The starting design was a helical minibinder of 92 residues, and it had no well-defined position on its target, the Na+-translocating membrane potential-generating system MpsC domain-containing protein from Cyanophyceae. Nothing here was measured: all structures and outcomes came from a structure prediction model.

Target sequence: MEEKIPTNCTQLEAILAQQIQALYFNQLGHLPEKVVCNVSDQNLTVIVEHPTTPPERILIENRKNDLAQEVSWNLYKAIEPQLKQLIEQVLKVPVVDMLGSSNTDSDRTSIIVVLAAKPV

Starting binder: MSSEEERRRRVREARERLQRLERRVLWAIIEIFARGDDDDEGFLEEALEVLEELEGEAEEMKRTAPPEFTPRLDNLLRLLRRGKEELRREGQ

Predicted complex (target, then binder):
Amino acid sequence: MEEKIPTNCTQLEAILAQQIQALYFNQLGHLPEKVVCNVSDQNLTVIVEHPTTPPERILIENRKNDLAQEVSWNLYKAIEPQLKQLIEQVLKVPVVDMLGSSNTDSDRTSIIVVLAAKPV
Amino acid sequence: MSSEEERRRRVREARERLQRLERRVLWAIIEIFARGDDDDEGFLEEALEVLEELEGEAEEMKRTAPPEFTPRLDNLLRLLRRGKEELRREGQ
């Protein structure tokens, strides 16, 4: 059954996932299929499924994978400051570090976030 | 009008300008590199000119935008320079 320690953490994860998905749409013009957030102790894991924009996919389809990766890095760095701010606003704790990684084969971005404290 | 409200407005406007420039760069990269036809020398020369024009716009924006946008503009410039390097390699 559901774990109740704490209830706010599950709610925060859902709110954060929804707001990150909206952030991708508002900033990049592309809605990822799904965002999943998991908070454990002082760590947040964010999985963004299908973050690859149509322009990036076109480059990949035309065998320009290195250039597509550079575009992907540019897009991630473009939203990273706002993503950090969003995480801090929703979780109410400072972000100490963020490490993002994209895999074009699986069309998924994984972000590991180290927080200064437990959010709940 | 407060200074904080003015600052937020300037940041919002700069963000919108930067987003439009980023879209223009992205579109240019797609039109140049995601085609199925063989390159010719005239096309490559025109493509370099387009990337150089966009690079100049990014450098100008870097001089005038709030400093919080410098990292994004640096990454955009790196993309543009990578594109130019790729074009020169293809033109060999």

Each trial added binder mutations to the running best, initially the starting design, and was compared with it.

## Trial 1

With F33E in helix 1 and G36Q in the following loop, computed binding went down. The binder traded an aromatic ring for a charge and a flexible glycine for a polar side chain. Neither version docked convincingly, so contacts could not explain the drop, and the pair was discarded.

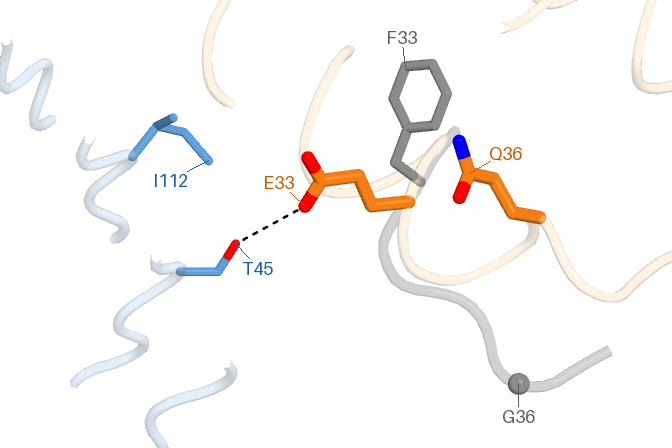
F33E and G36Q near target Thr45 and Ile112, with old side chains gray, new ones orange and target residues blue. Only one of the repeated predictions is pictured each time, with dashes for its possible hydrogen bonds; the text counts only contacts that most of the models share.

## Trial 2

R72K and N75F, both in helix 3, lowered computed binding. The first preserved a positive charge, while the second replaced a small amide with a hydrophobic ring. There was still no reliable pose to interpret, and the starting design stayed.

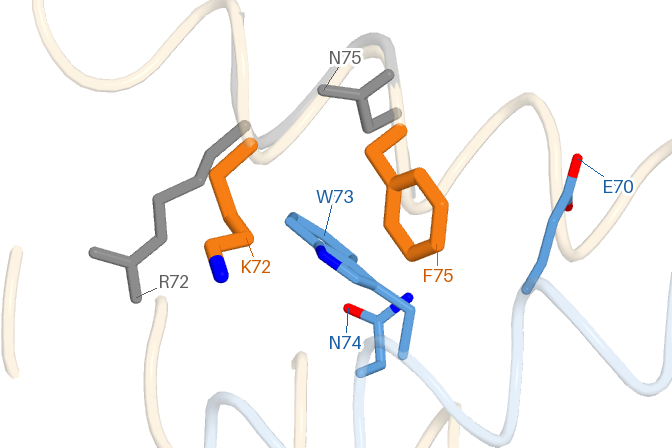
N75F and R72K with target Glu70, Trp73 and Asn74.

## Trial 3

Pairing I30M in helix 1 with R72K sent computed binding down. Methionine is more flexible than isoleucine but similarly hydrophobic, so both swaps were mild. The binder's placement remained uncertain, leaving the cause unclear, and neither was kept.

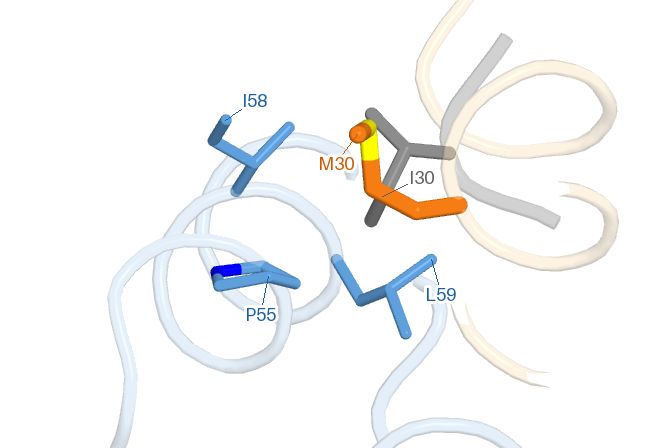
I30M with target Pro55, Ile58 and Leu59.

## Trial 4

Computed binding went up with E16R and L26I in helix 1, and this became the running best. The binder now had a defined pose, with its Ile26 against target Val71 and Leu75. The branched side chain plausibly suited that hydrophobic patch. Binder Arg16 made no consistent contact, although its charge reversal could have helped indirectly.

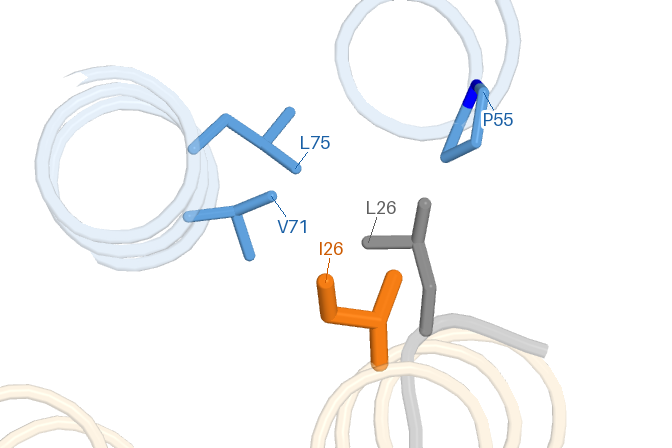
L26I with target Pro55, Val71 and Leu75.

## Trial 5

N75D and E90Q in helix 3 raised computed binding and were carried forward. Binder Asp75 did what the asparagine had done, lying against target Trp73 and hydrogen bonding to it, with a backbone hydrogen bond to target Asn74. Binder Gln90 only grazed target Lys64, where the glutamate had formed a salt bridge, and binder Arg72 left target Ala78.

These contacts did not explain the gain. Perhaps the new negative charge suited the surface near target Lys77.

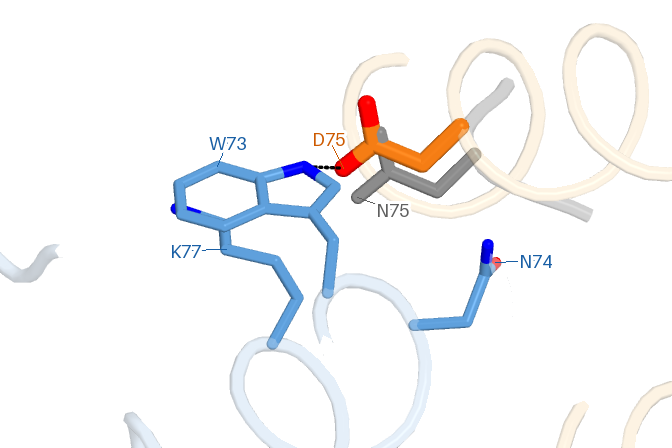
N75D with target Trp73, Asn74 and Lys77.

## Trial 6

E22R and R23W, neighbours in helix 1, drove computed binding up sharply, giving a new running best. Binder Glu22 had only brushed target Ala78, whereas Arg22 hydrogen bonded to target Asn74 and lay along Lys77 and Ala78. Binder Arg23 had found no lasting partner, but Trp23 settled against target Leu28, Leu75, Ala78 and Ile79.

A broad ring covering that nonpolar patch was a likely source of the gain, though both mutations added contacts. Binder Gln19 also gained a hydrogen bond to the backbone of target Ala78, while some packing against target Leu59 and Lys64 was lost.

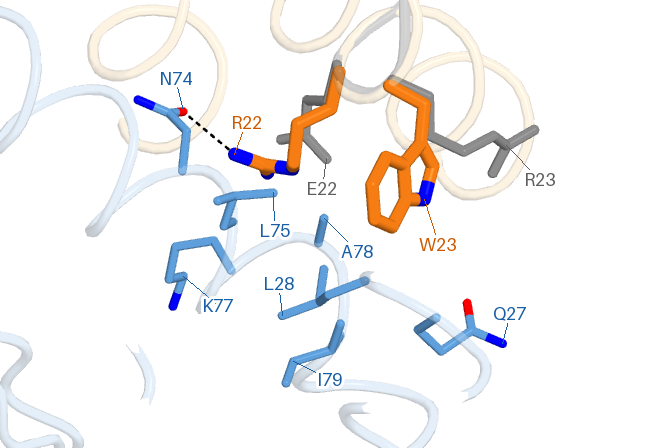
R23W and E22R with target Leu28, Asn74, Leu75, Lys77, Ala78 and Ile79.

## Trial 7

Under F33H and R78D, computed binding fell steeply, and both were rejected. Binder His33 kept the phenylalanine's contact with target Leu67 and added hydrogen bonds to target Lys64. In helix 3, however, binder Arg78 had rested against target Glu70 and formed a salt bridge, and Asp78 had no stable contact. Replacing that partner with a short, like-charged side chain probably outweighed the new hydrogen bonds.

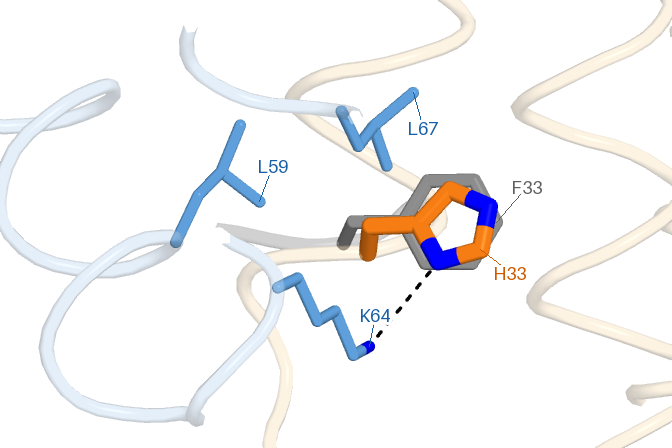
F33H with target Leu59, Lys64 and Leu67.

## Trial 8

The reversion W23R, together with D37E in the loop after helix 1, brought computed binding down. Binder Glu37 preserved the aspartate's salt bridge to target Lys64, but Arg23 made none of the tryptophan's contacts, and binder Gln19 lost its hydrogen bond. Uncovering the hydrophobic patch seemed the likelier cause. The running best stood.

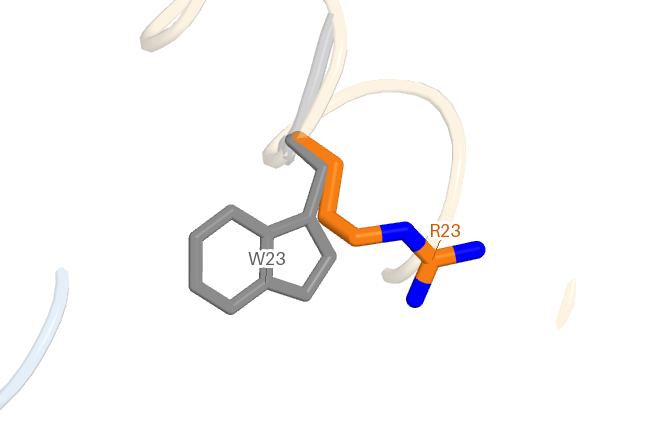
W23R, with no target residue near enough to be drawn.

## Trial 9

G42P in helix 2 and G83A in helix 3 cut computed binding heavily and were dropped. Binder position 42 stayed out of the interface, and Ala83 skimmed target Leu67 just as the glycine had, so their own contacts explained little. Proline may have disturbed its helix, or the added methyl may have shifted the packing. Elsewhere, binder Trp23, Ile26 and Ala34 lost contact with target Ala78, Asn74 and Pro55, respectively.

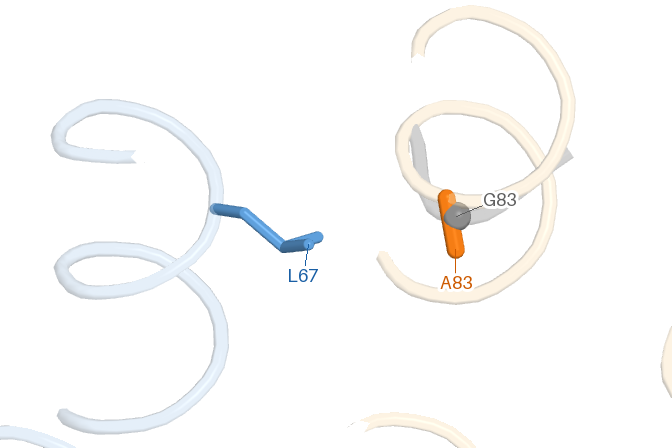
G83A beside target Leu67.

## Trial 10

A large drop in computed binding followed F33V and E86D, and neither was retained. Binder Val33 touched target Leu59, Asn62 and Lys64 in place of Leu67. In helix 3, binder Asp86 kept the glutamate's packing against target Lys64, adding a salt bridge to it and a contact with Leu67. Binder Ile29 and Ala34 lost their holds on target Leu67 and Pro55. The shorter side chains may have fitted less well despite their new partners.

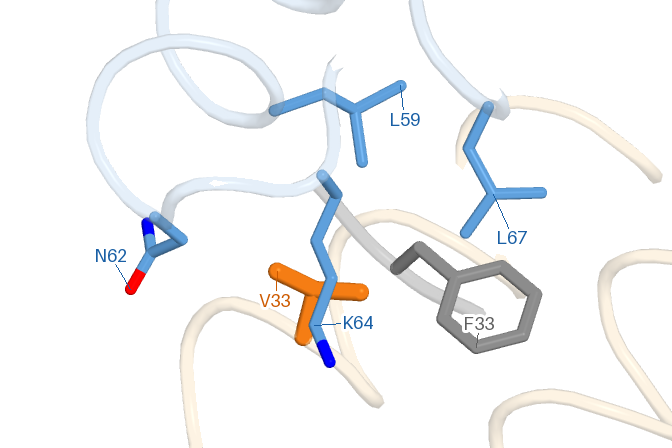
F33V with target Leu59, Asn62, Lys64 and Leu67.

## Trial 11

W23E and I30E sent computed binding far down and were discarded. Binder Trp23 had covered the patch around target Leu75, and binder Ile30 had met target Pro55. The variant adopted a different pose, with its Glu23 hydrogen bonded to target Ser101 and its Glu30 against target Ile112. Burying carboxylates on a nonpolar surface is costly, which probably made the earlier placement unfavourable.

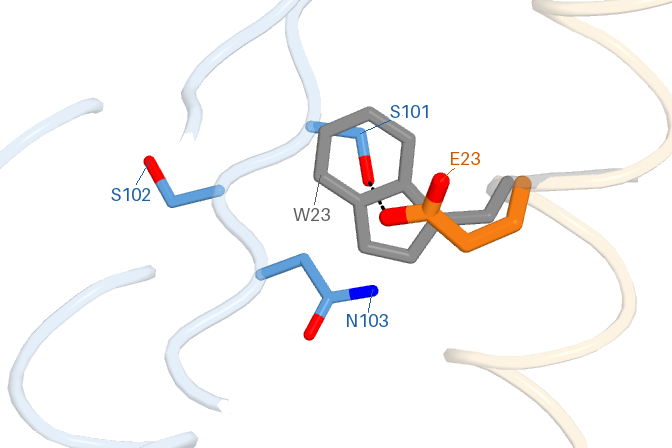
W23E with target Ser101, Ser102 and Asn103.

## Trial 12

Computed binding went down a long way with I30W and R78Y, leaving the running best unchanged. Binder Trp30 kept the contact with target Pro55 and reached Thr53. Binder Tyr78 still lay against target Glu70 but could not form the arginine's salt bridge, and binder Arg82 lost its packing against target Asp66. The missing charge, crowding by the tryptophan, or both could have been responsible.

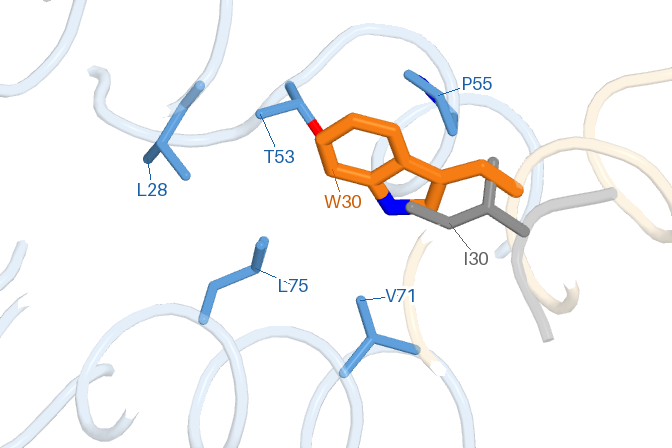
I30W with target Leu28, Thr53, Pro55, Val71 and Leu75.

## Trial 13

W23M with A34Y, both in helix 1, reduced computed binding greatly and was set aside. Binder Met23 reached only target Leu75, giving up the tryptophan's contacts with target Leu28, Ala78 and Ile79. Binder Tyr34 met target Ile58 where alanine had met Pro55. The shrunken footprint suggested that position 23 needed breadth as well as hydrophobicity, though the bulky tyrosine may have shared the blame.

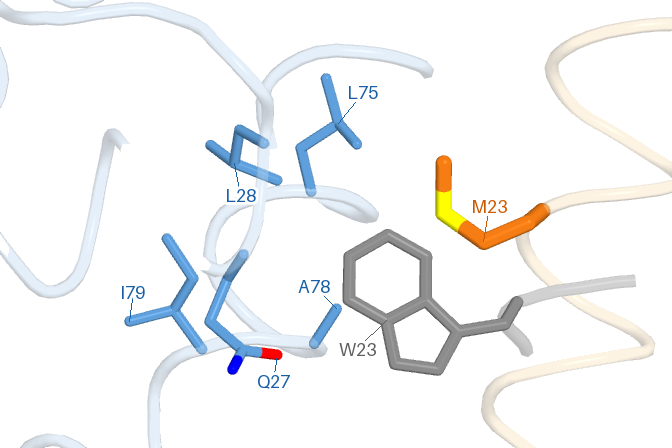
W23M with target Gln27, Leu28, Leu75, Ala78 and Ile79.

## Trial 14

After R22D and I26N, computed binding dropped sharply, so neither was kept. Binder Asp22 retained only target Ala78, losing the arginine's hydrogen bond to target Asn74 and its contact with Lys77. Binder Asn26 left target Asn74 and put a polar amide against target Leu75, probably a poor match. Binder Arg72 picked up hydrogen bonds to target Asn74, but those from binder Gln19 and Asp75 disappeared.

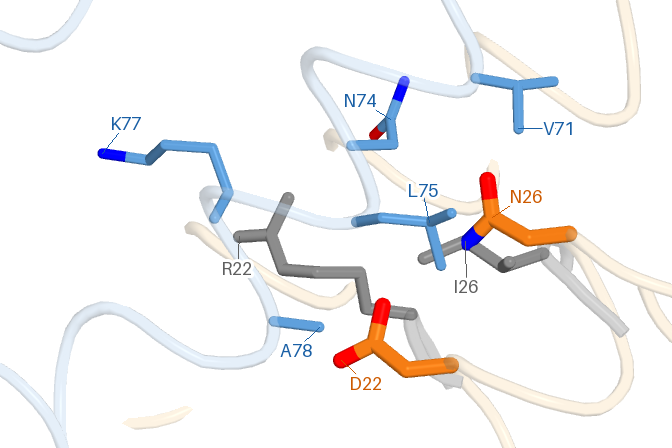
I26N and R22D with target Val71, Asn74, Leu75, Lys77 and Ala78.

## Trial 15

I30W, this time with L79K in helix 3, took computed binding steeply down and was rejected. The binder no longer docked reliably. Its Leu79 had nestled among target Glu70, Val71 and Asn74, and a charged lysine may have been hard to bury there. The tryptophan had also been part of the loss in trial 12, so lysine could not be singled out.

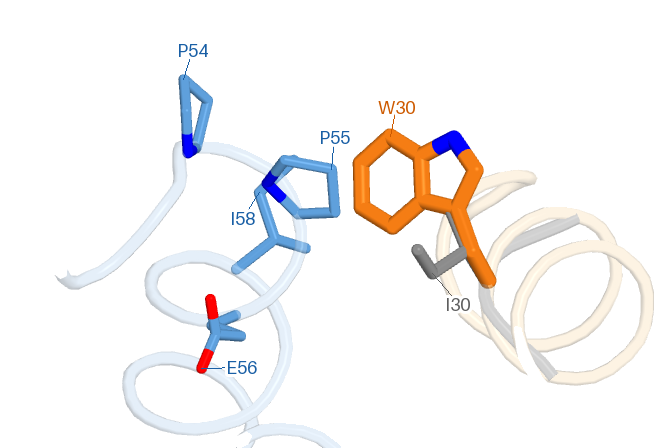
I30W overlaid on the earlier pose, with target Pro54, Pro55, Glu56 and Ile58.

## Trial 16

With A34E and R72D, computed binding went up, and the variant became the running best. Binder Arg72, in helix 3, had lacked a regular partner, whereas Asp72 formed a salt bridge with target Lys77. Turning a like charge into an opposite one plausibly helped. Binder Glu34 lay against target Ile58 instead of Pro55, binder Phe33 extended its contacts to target Leu59 and Lys64, and binder Arg82 reached target Leu67.

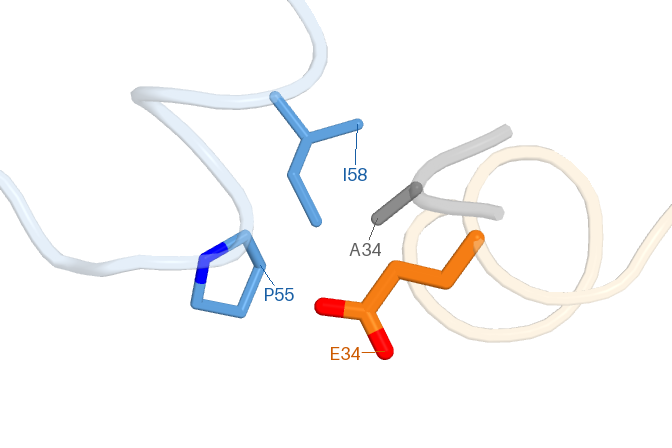
A34E with target Pro55 and Ile58.

## Trial 17

R22P and F33Q produced a large fall in computed binding and were dropped. No dependable pose remained. Proline removed the side chain that had hydrogen bonded to target Asn74 and probably distorted helix 1. Glutamine removed the ring that had spanned target Leu59, Lys64 and Leu67. Either could have undone the interface.

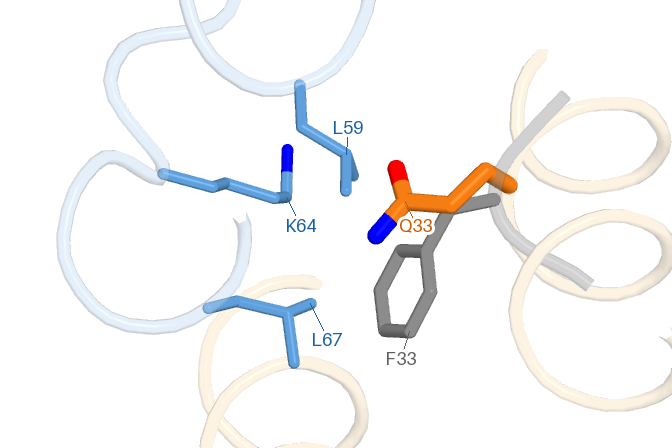
F33Q overlaid on the earlier pose, with target Leu59, Lys64 and Leu67.

## Trial 18

E34A and R35Q in helix 1 left computed binding essentially level, and the running best stayed. Binder Ala34 kept the contact with target Ile58 and regained Pro55, while position 35 had no steady partner in either form. Some packing by binder Phe33, Leu79 and Glu86 was lost at no evident cost. That Glu34 could be reverted hinted that Asp72 had mattered more in trial 16.

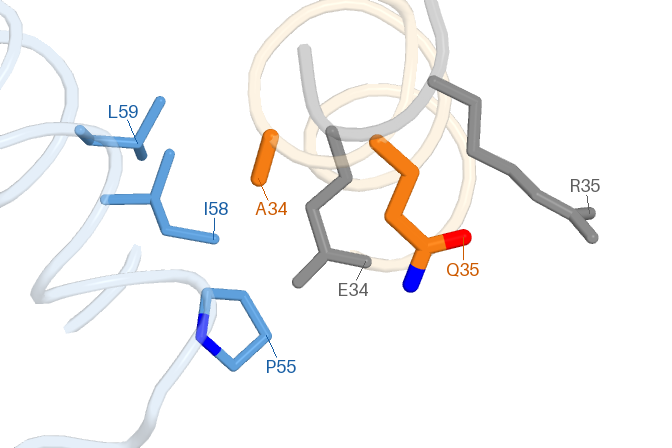
E34A and R35Q with target Pro55, Ile58 and Leu59.

## Trial 19

Computed binding went far down with L79H and E86D, and both were discarded. The binder's placement became uncertain again. Histidine put a polar ring where leucine had touched target Glu70, Val71 and Asn74, and aspartate shortened a side chain that had reached target Lys64 and Leu67. Together with trial 15, this suggested a need for a nonpolar residue at binder position 79, though neither trial changed it alone.

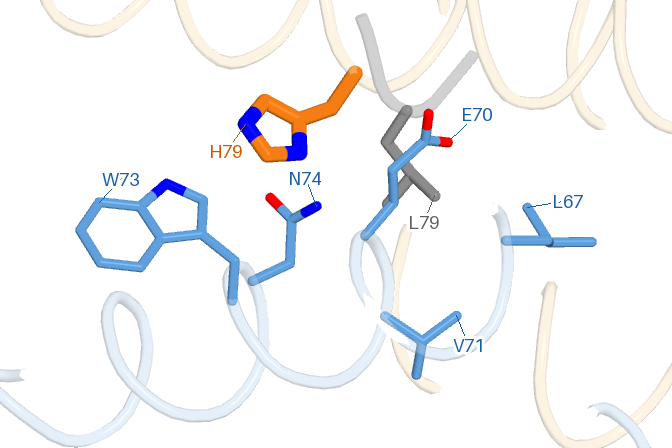
L79H with target Leu67, Glu70, Val71, Trp73 and Asn74.

## The resulting design

The overall best came from trial 16 and carried E16R, E22R, R23W, L26I, A34E, R72D, N75D and E90Q. Its computed binding was far above that of the start, with a confidently predicted interface formed by helices 1 and 3.

Final binder: MSSEEERRRRVREARRRLQRLRWRVIWAIIEIFERGDDDDEGFLEEALEVLEELEGEAEEMKRTAPPEFTPDLDDLLRLLRRGKEELRRQGQ

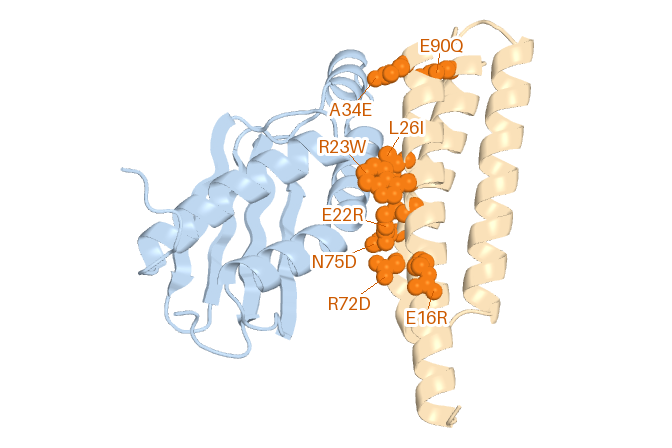
The final complex, with the target pale blue, the binder pale orange and side chains that differ from the start as orange spheres.

## What this target wants

Mutations always came in pairs, so preferences at single positions are inferences. On binder helix 1, the predictions favor a broad aromatic at 23, covering target Leu28, Leu75 and Ala78. They also favor isoleucine at 26 against target Leu75, a medium-sized hydrophobe at 30 against target Pro55, and phenylalanine at 33 across target Leu59, Lys64 and Leu67. Binder Arg22 and Gln19 supply flanking hydrogen bonds to target Asn74 and the Ala78 backbone, while position 34 appears to accept alanine or glutamate.

On helix 3, the predictions favor a nonpolar leucine at 79, beside target Val71, surrounded by complementary polar groups. Binder Asp72 pairs with target Lys77, binder Arg78 with target Glu70, and binder Arg82 with target Asp66, while binder Asp75 hydrogen bonds to target Trp73.

The predictions argue against polar or charged residues at binder positions 23, 26, 30, 33 and 79, smaller side chains at 23 or 33, tryptophan at 30, loss of the positive charge at 78, and proline within the helices. New hydrogen bonds or salt bridges did not rescue computed binding in variants that disturbed these anchors.